User: The target is a nuclear transport factor 2 family protein from Actinomycetes.

Target sequence: MAETATEDTRQCARRYFEAWTTGDTATAGAALHPDFQFSAGDMQIDGRDAFLSAGAFPRDAVVTMVAEAYEGGVAFQMYDATLDGRTARIVEQLAVKDGLIVRSTFVTDMASFLALTGR

Starting nanobody, numbered sequentially along the chain: EVQLVESGGGLVQAGGSLRLSCVASGIDSNGNWAAWYRQPPGNERDWVATILGNYPYYADSVKGRFTVSRDNAKNTLYLQMNSLEPEDTATYYCWDGGNNIWGQGTLVTVSS

In silico complex, binder last:
Amino acid sequence: MAETATEDTRQCARRYFEAWTTGDTATAGAALHPDFQFSAGDMQIDGRDAFLSAGAFPRDAVVTMVAEAYEGGVAFQMYDATLDGRTARIVEQLAVKDGLIVRSTFVTDMASFLALTGR
Amino acid sequence: EVQLVESGGGLVQAGGSLRLSCVASGIDSNGNWAAWYRQPPGNERDWVATILGNYPYYADSVKGRFTVSRDNAKNTLYLQMNSLEPEDTATYYCWDGGNNIWGQGTLVTVSS
Repeated sequence: MAETATEDTRQCARRYFEAWTTGDTATAGAALHPDFQFSAGDMQIDGRDAFLSAGAFPRDAVVTMVAEAYEGGVAFQMYDATLDGRTARIVEQLAVKDGLIVRSTFVTDMASFLALTGR
Repeated sequence: EVQLVESGGGLVQAGGSLRLSCVASGIDSNGNWAAWYRQPPGNERDWVATILGNYPYYADSVKGRFTVSRDNAKNTLYLQMNSLEPEDTATYYCWDGGNNIWGQGTLVTVSS
């Protein structure tokens, strides 16, 4: 039961990562629950459609997976985003329920990440 | 429709201070995510400061000299710039992260 939930979570999170990092926004959006919640520090976005319309991640950044871990319905994906010689390391915690991502907690050094935005 | 209008730019001597304002029109324009960027003459646009919810963040080059703040009642984002240096000369833009919208820019010139 726990091992099956972990493998389902791994597959869901990896599909989401592959989709959004390669610009497949339809597949990435389909992985999110309609009530999906996103947080980064005190910033919160409630709802899948609101999140997808925000479009904040730098589109031209090269994203490289650094480490990943999965347990039960929770995924942790550590990755680097690099643009114009600047790198921000991010950890995203994803909560998965019934094959859909219901919550993302986005953790990074905000100054390093924000220096990549608006480019 | 959502619009951002910057003001407060001008000519100032090194060591001086200036306050920029960015007024947002349109009810949904003032989300929790707003920022200042600057474009020095002949160079790329660089990040200056962001306010995310109630939390300010700064580029290393301006930390300690610049302060970003918001007045939600006025839908206005501010950038207080102190101890200005010639290297701060740039067109300053505000950005609304919720709508991904930019203002027109306001020119700041810092003379030695």

Reply: All the structures and binding effects discussed here are computed predictions, not measurements.

User: Is the interaction with the target likely to be reinforced by Y57→I in the nanobody's CDR2?

Reply: No, it is likely undermined, so the starting design remains the reference, the best so far against which each variant is judged. The binder's Y57 lies against the target's M110 and L114. With isoleucine there is no reliable model of the complex. A short, branched side chain may fail to cover these hydrophobic residues as the broad ring does.

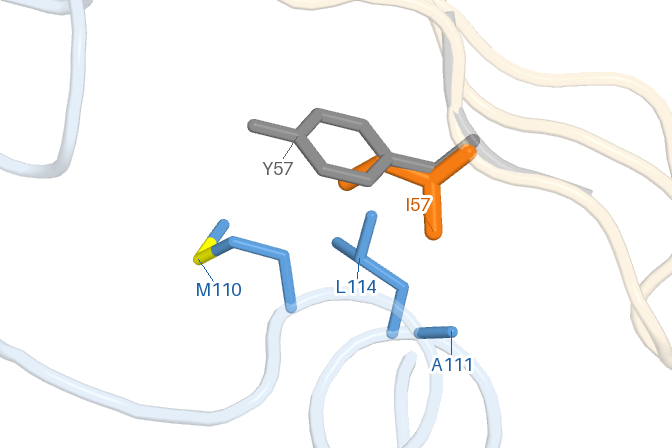
Y57→I beside the target's M110, A111 and L114, with the old side chain gray, the new one orange and target residues blue. Dashes in these pictures mark polar contacts in a single prediction; the text counts only contacts that most of the models share.

User: Does a variant with N32→I in CDR1 and Y55→K in CDR2 bind more tightly than the reference?

Reply: Yes, it is predicted to bind more tightly, and it becomes the reference. The binder's N32 has no lasting contact, whereas I32 settles against the target's I45, A50 and A54, a nonpolar patch suited to it. The binder's Y55 touches and hydrogen-bonds to the target's D42; K55 pairs with that acid in a salt bridge and also reaches M43. Elsewhere, the binder's W33 gains contact with the target's G55 and T117, and its Y37 gains a hydrogen bond to the backbone of the target's L114. The swaps come together, so neither can take the credit alone.

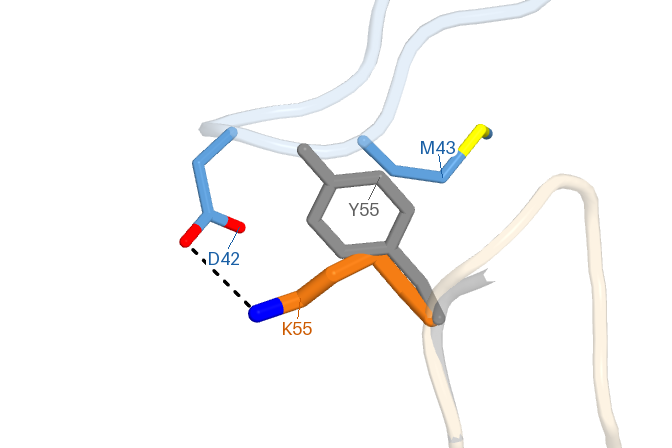
Y55→K with the target's D42 and M43.

User: Might the I32→L variant be expected to bind more poorly?

Reply: Yes, much poorer binding is expected. The fit of the binder's I32 against the target's I45, A50 and A54 gives way to an uncertain placement. Leucine is equally large and similarly hydrophobic but branches farther from the backbone, which suggests that shape matters here.

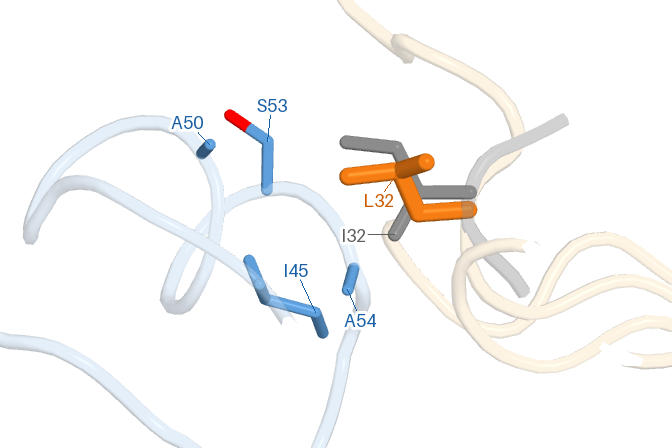
I32→L with the target's I45, A50, S53 and A54.

User: Is W95→T, in CDR3, likely to strengthen the interaction?

Reply: No, it is likely to weaken it severely. The binder's W95 rests on the target's T117, and the threonine variant has no dependable bound arrangement. Removing the large indole may leave a gap at the interface or deprive the loop of support.

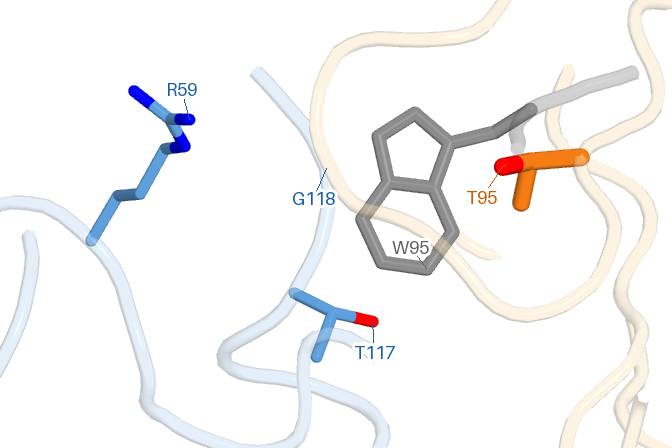
W95→T with the target's R59, T117 and G118.

User: With K55→M and G98→D together, does the nanobody bind more tightly than the reference?

Reply: No, it is predicted to bind far less tightly. In the reference, the binder's K55 forms its salt bridge with the target's D42, and G98 in CDR3 makes a backbone-to-backbone hydrogen bond with the target's A54. The variant cannot be placed with confidence. Methionine lacks the charge for the bridge, and aspartate might disturb the backbone pairing, but their effects cannot be separated.

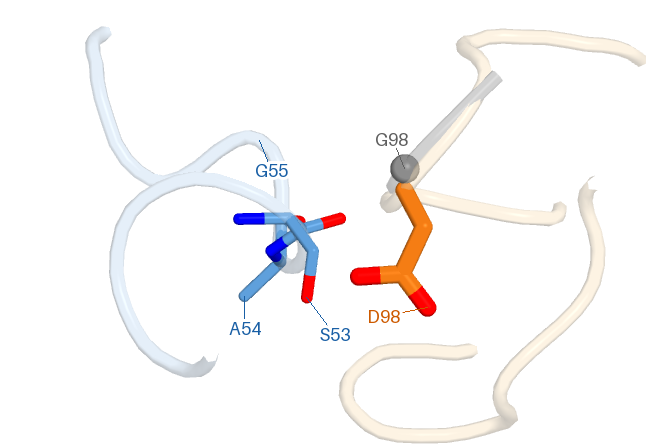
G98→D with the target's S53, A54 and G55.

User: Should G98→P be expected to give poorer binding?

Reply: Yes, far poorer binding is expected, and no convincing complex emerges. Proline has no backbone NH to donate and restricts how the loop bends. Either property could be incompatible with the hydrogen bond that the binder's G98 makes to the target's A54.

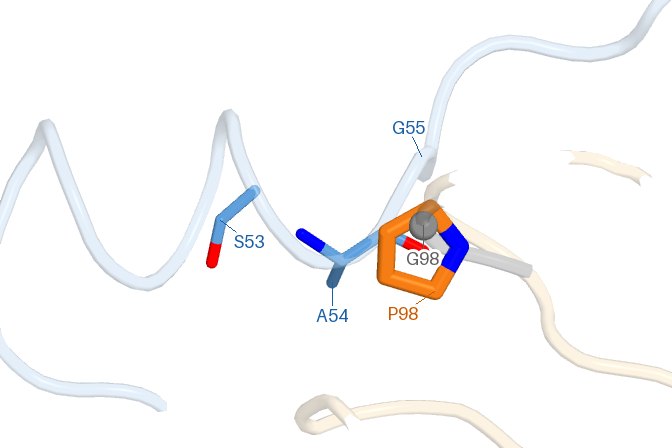
G98→P with the target's S53, A54 and G55.

User: Is G98→K likely to reinforce the interaction?

Reply: No, it likely undermines it. The binder's K98 only grazes the target's S53, A54 and G55, and the backbone bond to A54 is gone. The losses spread: the binder's I32 leaves the target's A50, W33 leaves the target's F113, and Y37 loses its bond to the target's L114 backbone. The lysine seems to shift the binder without offering a useful contact in return.

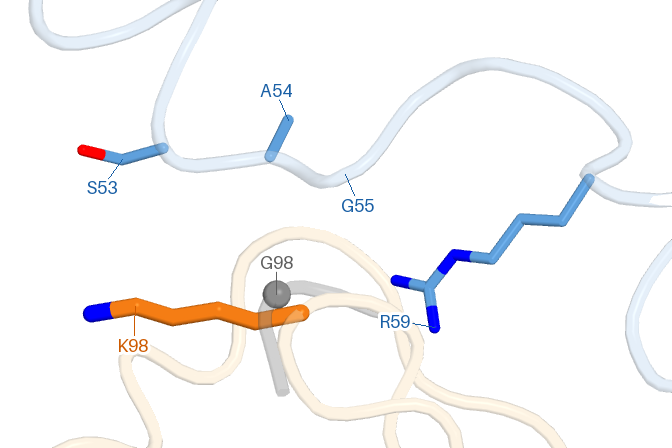
G98→K with the target's S53, A54, G55 and R59.

User: Does the Y57→L variant hold the target more tightly than the reference does?

Reply: No, its predicted hold is much weaker. As with isoleucine, the model loses confidence in where the binder sits once its tyrosine no longer covers the target's M110 and L114. Hydrophobicity alone appears insufficient, and the ring's reach or flat face may be what counts.

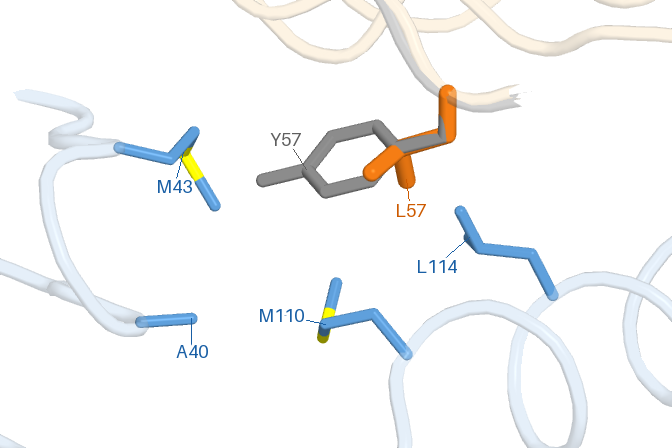
Y57→L with the target's A40, M43, M110 and L114.

User: Might G97→Y, in CDR3, be expected to impair binding?

Reply: Yes, binding should be far poorer. The binder's G97 hydrogen-bonds through its backbone to the target's R59, while the tyrosine variant yields no trustworthy pose. A bulky ring probably has no room where the loop runs so close to the target.

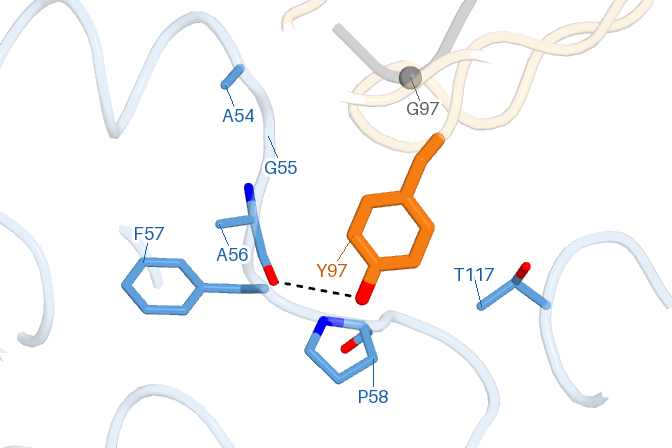
G97→Y with the target's A54, G55, A56, F57, P58 and T117.

User: Is the interaction likely to be reinforced by N100→D, also in CDR3?

Reply: Yes, it is likely reinforced a great deal, and this variant is the new reference. The contacts do not explain the gain: the binder's N100 packs against the target's R59, D100 merely brushes it, and the binder's W33 loses contact with the target's A56. A negative charge near that arginine could supply longer-range attraction, but no salt bridge appears in the model.

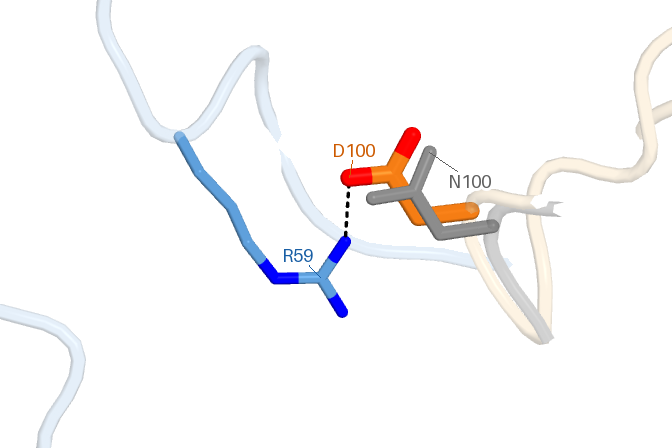
N100→D with the target's R59.

User: Does combining I32→L with W95→F give tighter binding than that reference?

Reply: No, the predicted binding is far weaker. The binder's L32 still touches the target's A50 and A54 but misses I45. Its W95 lies on the target's G118 in this reference, whereas the smaller F95 finds no stable partner. The binder's W33 regains the target's A56 but loses F113 and L114. Leucine at 32 already fares badly alone, so the cost of the phenylalanine is unclear.

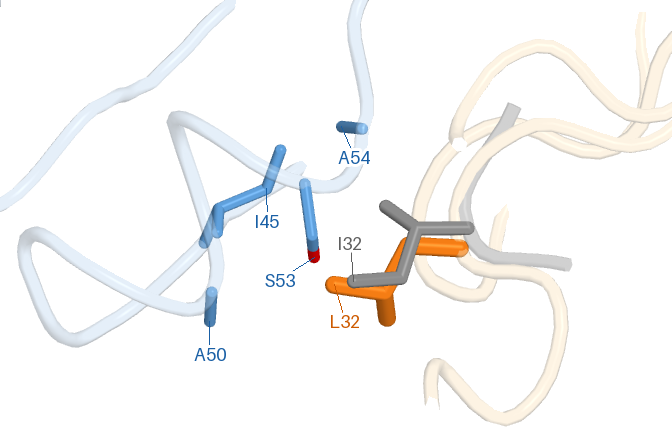
I32→L with the target's I45, A50, S53 and A54.

User: Might the G97→A variant be expected to bind more poorly?

Reply: Yes, poorer binding is expected. Glycine and alanine both just skim the target's A54, G55 and A56, but the binder's N30, in CDR1, loses a hydrogen bond to the target's S53. Taken with the tyrosine result, this suggests that even a methyl group crowds the site, or that the loop needs glycine's flexibility.

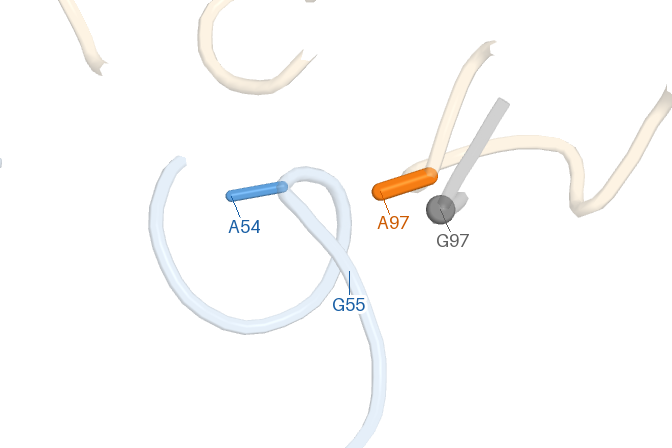
G97→A with the target's A54 and G55.

User: Are L52→M and Y57→I, both in CDR2, likely to reinforce the interaction?

Reply: No, together they likely undermine it badly. The reference sets the binder's L52 against the target's M43, and its Y57 against the target's M110 and L114; the variant has no well-defined position on the target. Losing the tyrosine is unfavorable by itself, so this says little about methionine at 52.

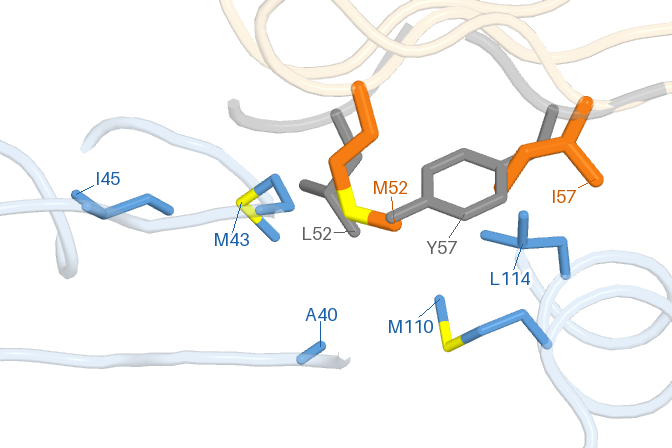
L52→M and Y57→I with the target's A40, M43, I45, M110 and L114.

User: Does the G53→A variant, changed in CDR2, bind more tightly than the reference?

Reply: Yes, it is modelled as binding more tightly and takes over as the reference. The binder's G53 makes only glancing contact with the target's M43, Q44 and I45, while A53 nestles against M43 and I45. The added methyl seems to fill a small hydrophobic space beside this strand. The binder's N30 also gains a hydrogen bond to the backbone of the target's S53.

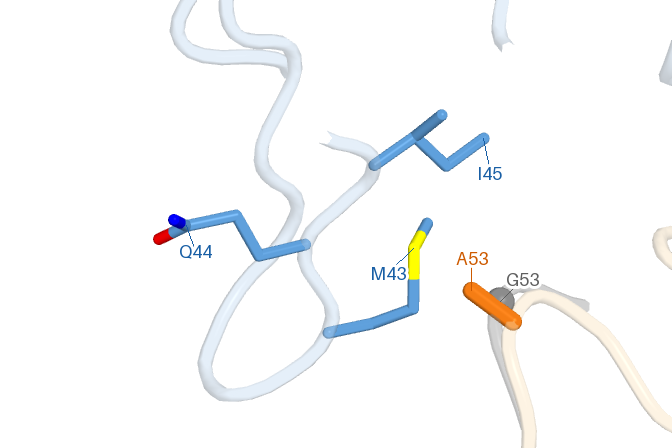
G53→A with the target's M43, Q44 and I45.

User: Would A53→Y be expected to make binding poorer?

Reply: Yes, much poorer binding is expected. The binder's Y53 still contacts the target's M43 and I45, but CDR1 suffers: N30 loses a hydrogen bond to the target's S53, I32 leaves the target's A50, and W33 leaves the target's A54. The ring is probably too large for the space and pushes the neighboring loop away.

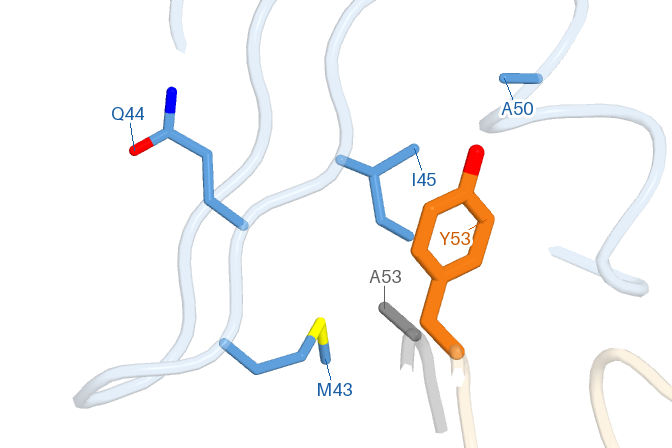
A53→Y with the target's M43, Q44, I45 and A50.

User: Is K55→L likely to strengthen the interaction?

Reply: No, it likely weakens it. The binder's L55 lies against the target's D42 and M43 just as lysine does, but cannot form the salt bridge with D42. Since the packing survives, the positive charge looks like the valuable feature.

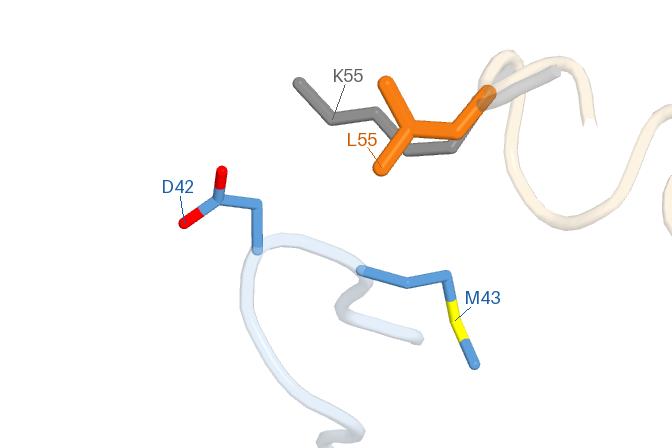
K55→L with the target's D42 and M43.

User: Does the G98→Q variant bind more tightly than the reference does?

Reply: No, it is predicted to bind about as tightly, and the reference keeps its glycine. The binder's Q98 preserves the backbone hydrogen bond to the target's A54 and adds nothing new. This position can evidently carry a side chain, and what seems to matter is whether that bond survives, which it does not with lysine.

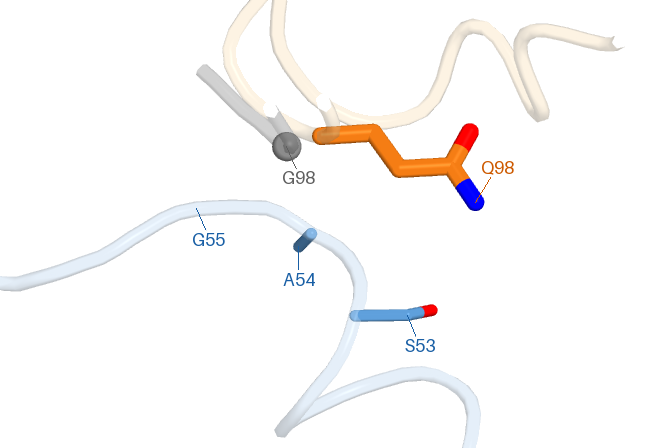
G98→Q with the target's S53, A54 and G55.

User: Might a variant with L52→V and A53→T be expected to bind more poorly?

Reply: Yes, poorer binding is expected. The binder's V52 keeps the target's M43 and adds I45, but T53 gives up alanine's snug fit on those two and only skirts the target's Q44 and I45. The binder's W33 trades the target's G55 and T117 for I45, and its D100 moves against the target's R59. The two branched side chains may reseat the binder less favorably, though neither can be blamed individually.

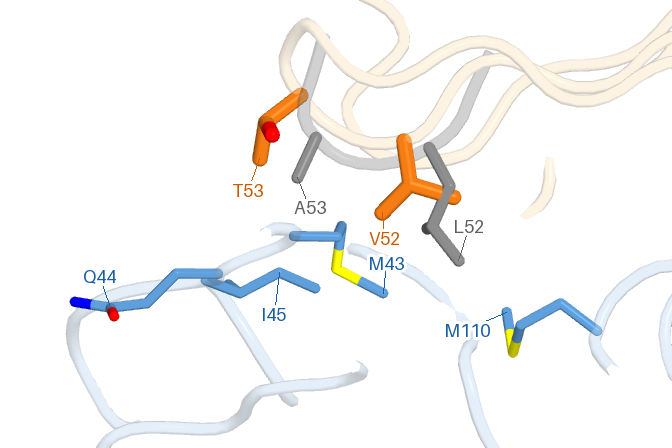
L52→V and A53→T with the target's M43, Q44, I45 and M110.

User: Is Y57→I likely to reinforce the interaction in the current reference?

Reply: No, it likely undermines it heavily. The binder's Y57 still covers the target's M110 and L114, and replacing it again leaves the bound position unresolved. The gains elsewhere apparently do not make the ring dispensable.

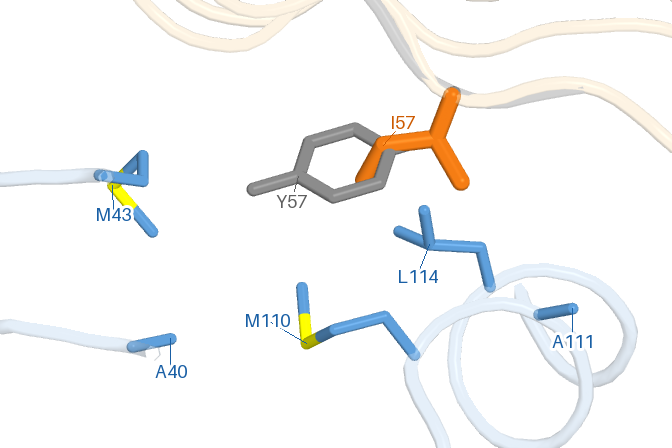
Y57→I with the target's A40, M43, M110, A111 and L114.

User: Which design is best overall?

Reply: It is the reference carrying N32→I, G53→A, Y55→K and N100→D. It is predicted to bind far better than the starting nanobody, with a confidently modelled interface.

Its sequence is: EVQLVESGGGLVQAGGSLRLSCVASGIDSNGIWAAWYRQPPGNERDWVATILANKPYYADSVKGRFTVSRDNAKNTLYLQMNSLEPEDTATYYCWDGGNDIWGQGTLVTVSS

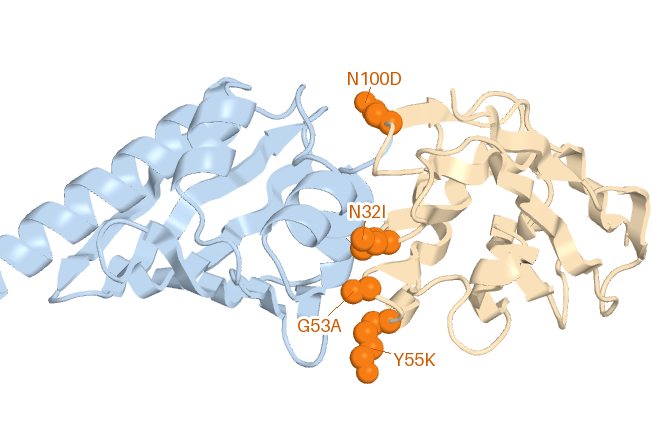
The whole final complex, with the target pale blue, the binder pale orange and the side chains that differ from the start as orange spheres.

User: What does this target want from a binder?

Reply: The predictions favor broad aromatic cover over the target's stretch from M110 to G118. On the binder, Y57 meets M110 and L114, W95 meets T117 and G118, and W33 spans from A54 and G55 to F113, L114 and T117. The binder's framework contributes too, though no variant tests it: Y37 hydrogen-bonds to T117 and nearby backbone, W47 lies on A111, L114 and A115, and E44 and D46 form salt bridges with the target's R86.

Around the target's M43, I45, A50 and A54, the models prefer closely fitted nonpolar groups: isoleucine at binder position 32 and alanine at 53, next to L52. They favor lysine at 55, opposite the target's D42, and aspartate at 100, near the target's R59, although the reason for the latter is uncertain. Along the target's S53 to A56, they favor the binder's N30 hydrogen bonds, glycine at 97, and glycine or glutamine at 98 to keep the backbone bond with the target's A54.

They argue against shrinking the binder's rings at 57 or 95, leucine at 32, a bulky residue at 53, removing the charge at 55, adding a side chain at 97, and proline or lysine at 98.